# A nanobody against a Mangrovibacter DUF3168 protein

The starting design is a nanobody (VHH) modelled with its three binding loops, the CDRs, lying across helical and strand surfaces of a DUF3168 domain-containing protein from Mangrovibacter. All structures and binding outcomes here come from computation, not measurement.

Target sequence: MNIITIKNHVYDLLSSDGLVIREPLKQQEDRSYALLITNITEQRQDNFSKIQNAQCQMDISCTSKSATDCLTIMNQVVSIVNQPFVIEGVNVSSNSIVSSTEDIDPVSGINTIMLTVQINYITRT

Starting nanobody: QVQLQESGGGLVQAGGSLRLSCAASGNISKLKIMGWYRQAPGKEREFVAAITTRGVTLYADSVKGRFTISRDNAKNTVYLQMNSLKPEDTAVYYCASRIYNYWGQGTQVTVSS

Structure prediction before any mutation:
């Protein structure tokens, strides 16, 4: 399935660059950061032929008690996901970051930077 | 669409200072994390500094303590104050909105010994 293949590709890109992907930080944890891939969705266009344009979106978020660590990790993520994706078995047209947010949880003090990445691809029905 | 224009480059003696400016125009709602990058002849473009909308900063180890990134969100302008310049700081300096992959044209900085 295309969305699973795309998710696994992004996971592999981040992991091969030394990033650790696991559950969000809790206020009492000693980990320097947490990196997550969430909210994976797919949309397909109306079909007048066997060829469809499709898009996958996913959120990549970093949480950290240190604003600087959060920025360090997300600077590395940006460098990775702004390169063209070449995915075996998926005809990728383009990939880009389509939104970003920055937040600080007022209770925990945990910083979050989140990116939404979009991957456009072509599929046959 | 965002246009980024660098200025403030030039020739300076080692130990001197320069202040680079990056003026942004167009769809400025796209200006989130901003950064400075540089490219010396025959080398790959490298990270120098970044700043978030909240003012959190990050520096490459080679410039930490000598360079300061700042921003004026009211003027849509990002600055790089470069102190204690060394010949190895010679490069074309680029302003970027790296998240959305917008780049300026670059400004030359030359540090003579």
């Amino acid at each position: 399935m295309n969305i699973i293949t795309i998710k696994n590709h992004v996971y592999d890109l981040l992991s091969s660059d030394g990033l650790v992907i696991r559950e969000p930080l809790k206020q009492q944890e000693d980990r320097s950061y947490a990196l997550l891939i969430t909210n994976i969705t797919e949309q397909r266009q109306d079909n007048f032929s066997k060829i469809q344009n499709a898009q996958c979106q996913m959120d990549i978020s970093c949480t950290s008690k240190s604003a600087t660590d959060c920025l360090t990790i997300m600077n590395q993520v940006v460098s990775i996901v702004n390169q063209p994706f070449v995915i075996e078995g998926v005809n990728v047209s383009s990939n880009s970051i389509v939104s970003s947010t920055e937040d600080i949880d007022p209770v925990s003090g945990i910083n979050t930077i989140m990116l939404t990445v979009q991957i456009n691809y072509i599929t046959r029905t | 669409q965002v246009q980024l224009q660098e200025s403030g480059g030039g020739l300076v003696q080692a130990g001197g200072s320069l202040r680079l400016s990056c003026a942004a125009s167009g769809n400025i709602s796209k200006l989130k994390i901003m950064g400075w990058y540089r490219q010396a002849p025959g080398k790959e473009r490298e990270f120098v500094a970044a700043i978030t909308t909240r003012g959190v900063t990050l520096y490459a180890d080679s410039v930490k303590g000598r360079f300061t990134i700042s921003r004026d969100n009211a003027k849509n302008t990002v600055y790089l104050q470069m102190n204690s310049l060394k010949p190895e700081d010679t490069a074309v300096y680029y302003c970027a909105s790296r998240i959305y992959n917008y780049w300026g044209q670059g400004t030359q900085v030359t540090v003579s010994s």

Numbering runs sequentially along each chain, not by an antibody scheme. In CDR1, nanobody I33 rests against target L71 and I113. In CDR2, T52, V56 and L58 cover the target's helical A67, L71 and T72, while T53 hydrogen-bonds to strand residue E102 and R54 leans on I104. In CDR3, R98 meets helical V78 and N82, and I99 and Y100 lie along the strand from target I97 to S100, with I99 also reaching L115.

Mutations are always in the nanobody. Each candidate is built from, and compared with, the current leading design, called the parent.

## T52→V and Y100→L

Q: What happens with T52→V in CDR2 and Y100→L in CDR3?

A: The candidate scores far below the parent and cannot be placed reliably on the target. Valine keeps the shape of T52, beside target L71, but lacks its hydroxyl. Leucine cannot make the side-chain hydrogen bonds open to Y100, which binds the target's S100 backbone. Either loss could matter.

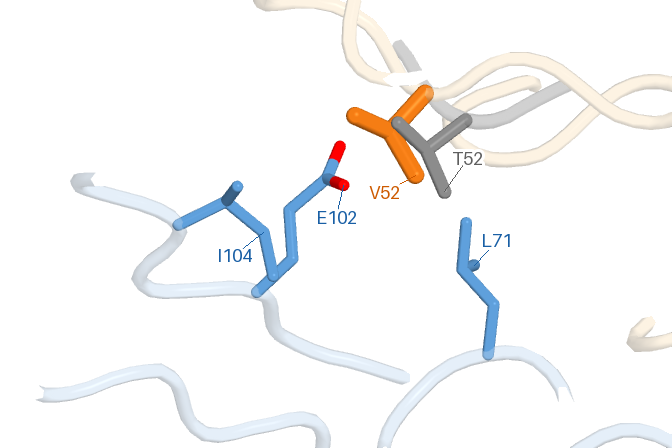
T52→V near target L71, E102 and I104, with the old side chain gray, the new one orange and target residues blue. Throughout, dashed lines are the polar contacts of just the one model drawn; the text goes by what most predictions agree on, which may be fewer bonds.

## R54→L, L58→K and I99→P

Q: How do R54→L, L58→K and I99→P fare together?

A: They are computed to be strongly unfavorable, leaving no dependable pose. R54 gives up its charge beside target I104, lysine brings one to the L71 and T72 patch, and proline constrains the CDR3 backbone where isoleucine met I97 and L115.

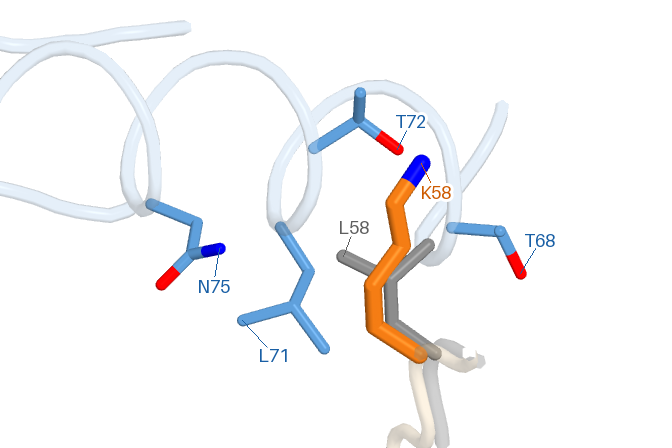
L58→K, overlaid on the parent's pose, with target T68, L71, T72 and N75.

## L58→F and I99→V

Q: What follows from L58→F with I99→V?

A: This pair scores far below the parent, and its position is uncertain. Both sites stay hydrophobic, so shape may be the issue: phenylalanine is bulkier against target L71 and T72, and valine has less reach toward I97 and L115.

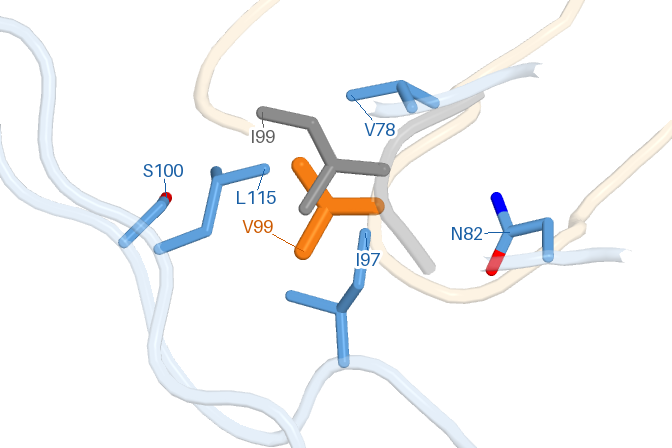
I99→V, overlaid on the parent's pose, with target V78, I97, S100 and L115.

## T53→P, L58→Y and I99→V

Q: Where does a candidate with T53→P, L58→Y and I99→V land?

A: It scores far below the parent, without a trustworthy complex. T53 bonds to target E102 through both backbone and side chain, and proline has neither an amide hydrogen nor a hydroxyl to offer. The larger ring at 58 and shorter side chain at 99 may contribute too.

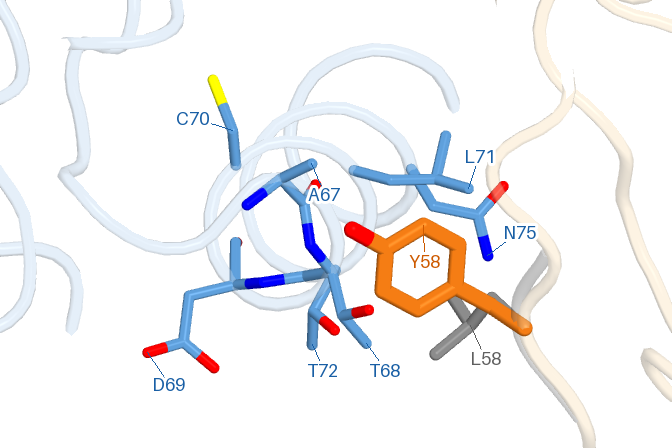
L58→Y, overlaid on the parent's pose, with target T68, L71, T72 and N75.

## L58→K and R98→L

Q: What is the effect of L58→K plus R98→L?

A: The combination is computed to be highly unfavorable, and no convincing pose emerges. Lysine replaces a nonpolar contact with target L71, while leucine removes a long, charged side chain near V78 and N82. Each may be mismatched with its surroundings.

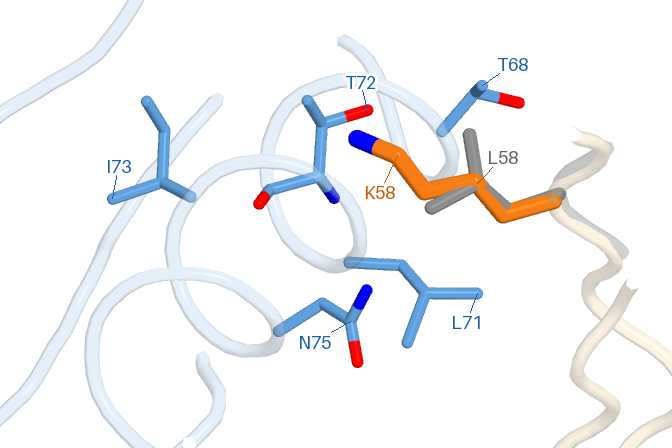
L58→K, overlaid on the parent's pose, with target L71, T72 and N75.

## L58→K and Y100→F

Q: And if L58→K is paired with Y100→F?

A: The candidate scores far below the parent, with its placement unresolved. Phenylalanine retains the ring that lay on target V98 and S99 but drops the hydroxyl that bonded to S100. Lysine at 58 recurs in candidates that lose their pose, though never alone.

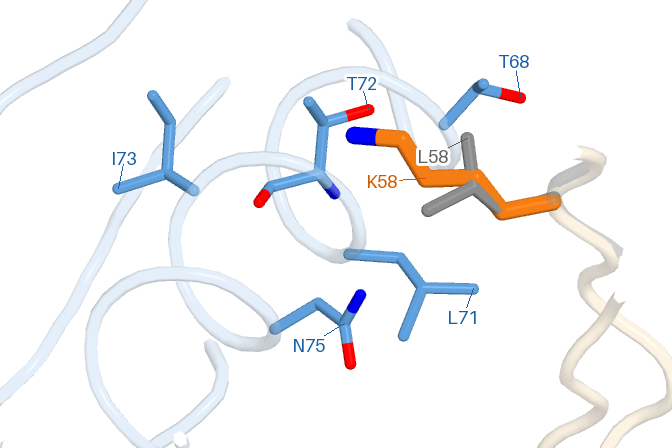
L58→K, overlaid on the parent's pose, with target T68, L71 and T72.

## R54→K and R98→K

Q: What do R54→K in CDR2 and R98→K in CDR3 do?

A: The candidate scores above the parent, and both mutations are carried forward. K54 touches target I104 as arginine did. K98 keeps the V78 contact and backbone bond to N82, and adds a hydrogen bond to S79, which its compact amine may reach more easily.

Elsewhere, nanobody K32 and Y100 gain hydrogen bonds to target S100, and I99 reaches V78. Neither mutation can be credited separately.

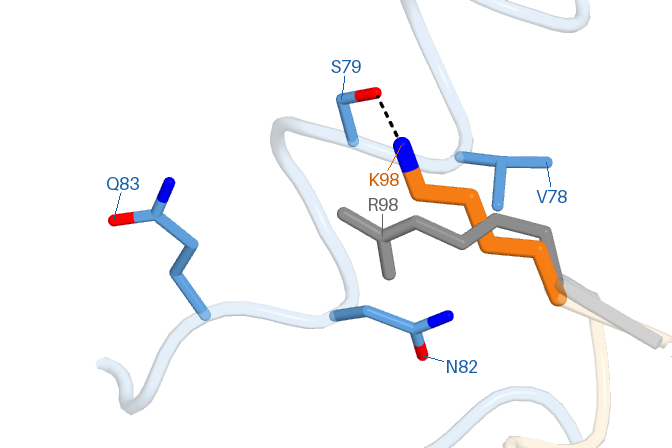
R98→K with target V78, S79, N82 and Q83.

## V56→W, I99→W and Y100→H

Q: How does the parent respond to V56→W, I99→W and Y100→H?

A: The set is computed to be very unfavorable, and the model finds no secure fit. Tryptophan may crowd target A67 at position 56, or the space among V78, I97 and L115 at 99. Histidine is shorter than tyrosine and may miss the bonds to target S100.

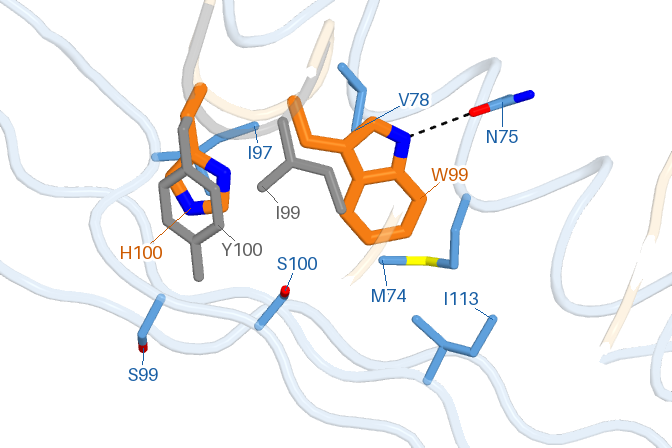
I99→W and Y100→H with target V78, I97, S99 and S100.

## K30→Y, K32→G and I33→F

Q: What comes of K30→Y, K32→G and I33→F in CDR1?

A: Together they score above the parent and are all retained. I33 met target L71 and I113, whereas F33 spreads across L71, M74, N75 and V78, suggesting that a flat ring covers this largely nonpolar helix face well. Nanobody K98 also gains a hydrogen bond to N75.

Y30 grazes target S100, where K30 had no lasting contact. G32 loses lysine's bond to the S100 backbone and only brushes S100 and E102. The ring is a plausible source of the gain, but is not tested alone.

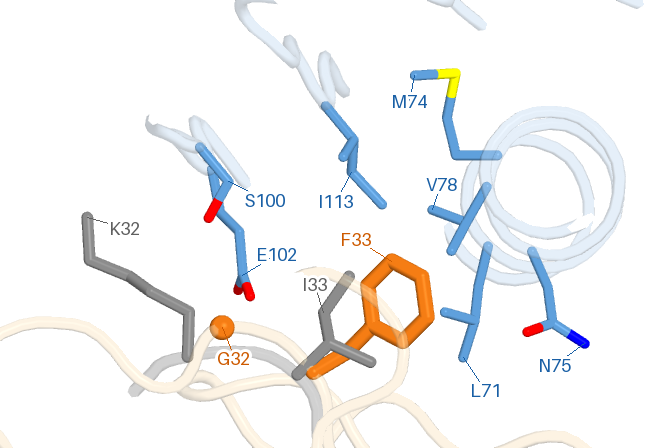
I33→F and K32→G with target L71, M74, N75, V78 and S100.

## Y30→S and K98→R

Q: What results from Y30→S and K98→R?

A: The candidate scores level with the parent, which stays in place. S30 loses a faint contact with target S100. R98 keeps the V78 contact and backbone bond to N82 but lacks lysine's bonds to N75 and S79, and nanobody Y100 loses its bond to the S100 backbone. The contacts do not explain why these losses cost so little.

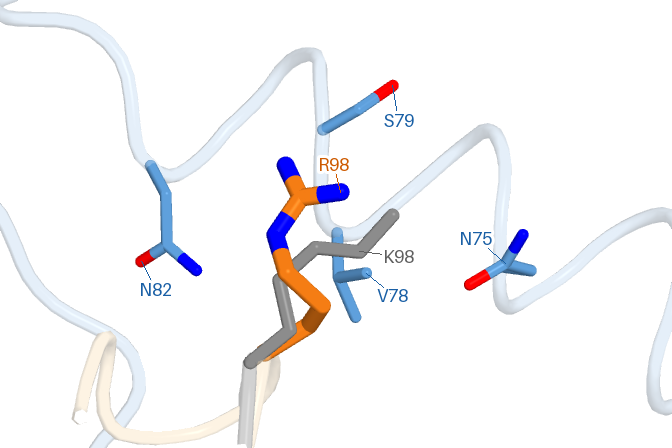
K98→R with target N75, V78, S79 and N82.

## V56→S and T57→Y

Q: How do V56→S and T57→Y in CDR2 compare with the parent?

A: They are computed to be favorable and join the parent. V56 lay against target A67 and I104, while S56 only skims A67 and L71. Y57, like threonine, just brushes T68 and L71.

These light contacts hardly explain the gain, which may come from the loops resettling. Nanobody F33 gains a backbone bond to target E102 and A50 meets L71, although T52 loses touch with E102.

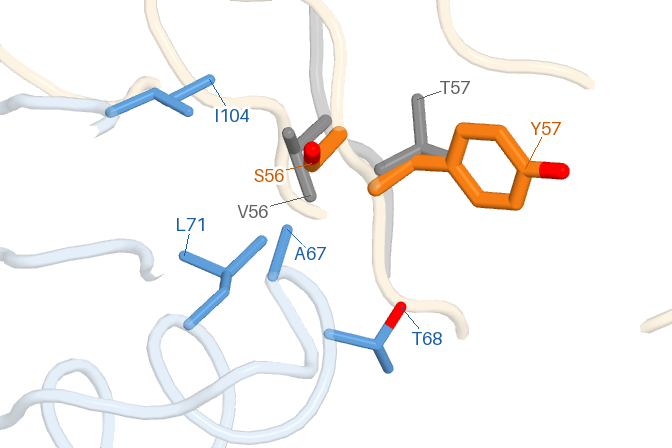
V56→S and T57→Y with target A67, T68, L71 and I104.

## F33→G and T52→V

Q: What does F33→G do alongside T52→V?

A: This candidate scores far below the parent and has no reliable pose. Glycine removes the whole ring that spans target L71, M74, N75, V78 and I113, probably leaving a gap. Valine at 52, beside L71, may share the blame.

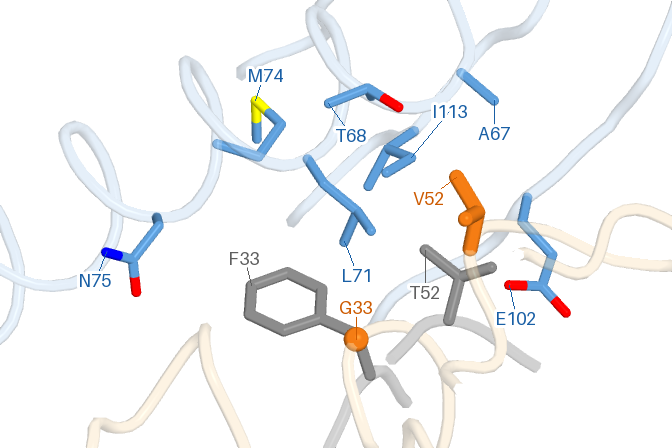
F33→G and T52→V with target L71, M74, N75 and I113.

## A50→V, T53→L and Y100→F

Q: What is the outcome of A50→V, T53→L and Y100→F?

A: The trio scores far below the parent. V50 still meets target L71, but L53 loses threonine's bonds to E102 and scarcely contacts it. F100 lies along I97, V98 and S99 without tyrosine's bonds to S100.

Nanobody T52 and K54 pick up bonds to E102, yet F33 loses its own, along with its N75 and V78 contacts. The replacement contacts apparently cannot make up for the original arrangement.

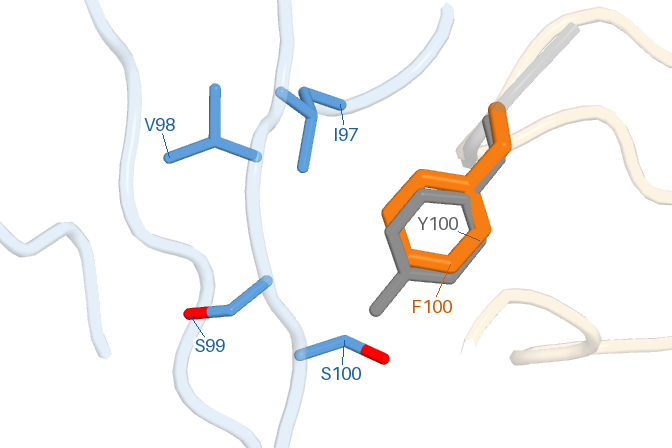
Y100→F with target I97, V98, S99 and S100.

## T52→V and Y57→I

Q: How does T52→V fare with Y57→I?

A: The pair is computed to be strongly unfavorable, with the binding position left in doubt. Y57 has only a slight hold on target T68 and L71, and valine should suit L71, so contacts explain little. The hydroxyl of T52 might help shape CDR2.

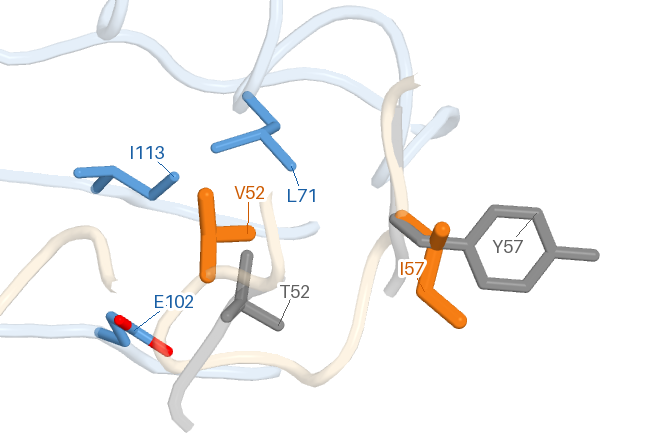
T52→V, overlaid on the parent's pose, with target L71, E102 and I113.

## T52→K and I99→V

Q: What about T52→K together with I99→V?

A: The result scores far below the parent, and no credible pose remains. Lysine puts a long, charged chain where a small one met target L71. Valine again shortens the side chain facing I97, S100 and L115.

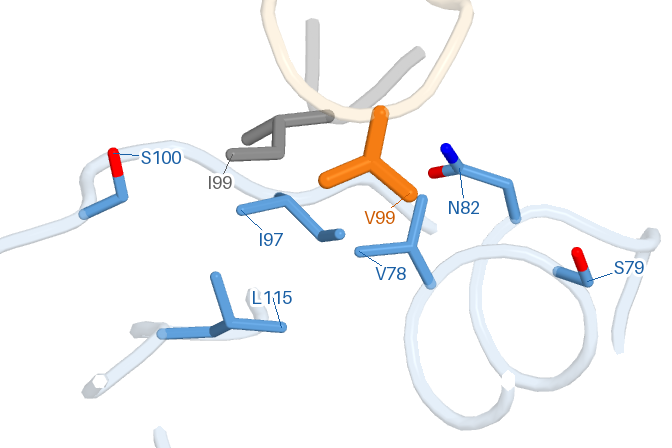
I99→V, overlaid on the parent's pose, with target N82, I97, S100 and L115.

## F33→L, T53→V and I99→N

Q: How do F33→L, T53→V and I99→N turn out?

A: They are computed to be very unfavorable, and the complex cannot be modelled with confidence. Leucine offers the target helix less surface than the ring, valine has no hydroxyl for E102, and asparagine brings a polar amide to nonpolar I97 and L115.

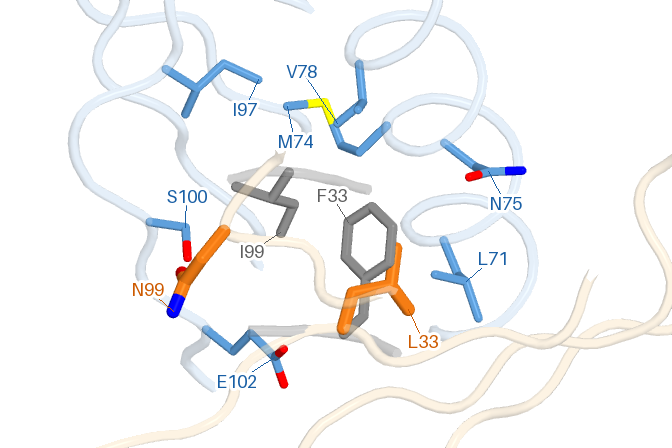
F33→L and I99→N, overlaid on the parent's pose, with target L71, M74, V78 and I97.

## F33→W and A50→G

Q: What happens with F33→W and A50→G?

A: The candidate scores far below the parent and lacks a dependable placement. Tryptophan may be too large for the space by target L71, M74 and I113, while glycine removes the methyl touching L71 and may loosen the nanobody's backbone.

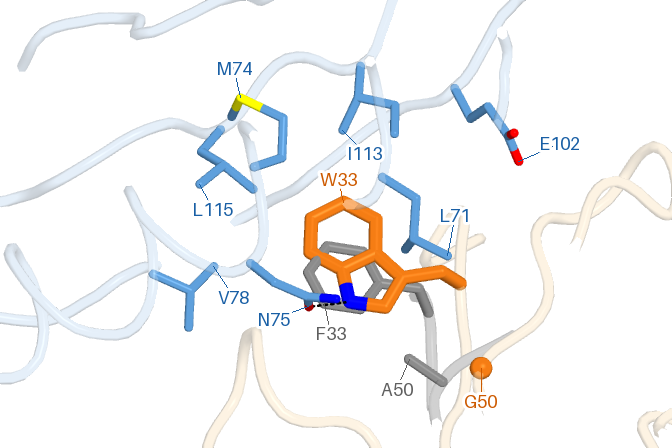
F33→W and A50→G with target L71, M74, V78 and I113.

## The resulting design

The best design carries K30→Y, K32→G, I33→F, R54→K, V56→S, T57→Y and R98→K. It scores far above the start, and its interface is predicted with confidence.

Final nanobody: QVQLQESGGGLVQAGGSLRLSCAASGNISYLGFMGWYRQAPGKEREFVAAITTKGSYLYADSVKGRFTISRDNAKNTVYLQMNSLKPEDTAVYYCASKIYNYWGQGTQVTVSS

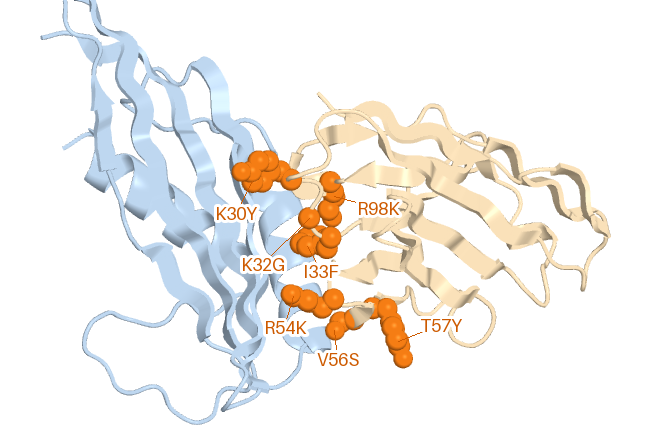
The whole final complex, with the target pale blue, the nanobody pale orange and side chains that differ from the start as orange spheres.

## What this target wants

The predictions favor close nonpolar cover of the target helix around L71. Phenylalanine at nanobody position 33 spans that face, accompanied by small A50 and T52 and by L58. Isoleucine at 99 fits against target I97 and L115.

They also favor polar anchors around this core: nanobody T53 for target E102, and Y100 for target S100. Position 98 suits a long, basic side chain, with lysine bonding to target N75 and S79, though arginine is tolerated. K54 rests on target I104, while positions 30, 32, 56 and 57 make little contact and appear more adaptable.

The predictions argue against removing the hydroxyls at 52, 53 and 100, placing lysine or an aromatic ring at 58, changing the size or polarity of I99, or replacing F33 with glycine, leucine or tryptophan. Because every candidate combines mutations, these preferences are inferences from patterns rather than isolated effects.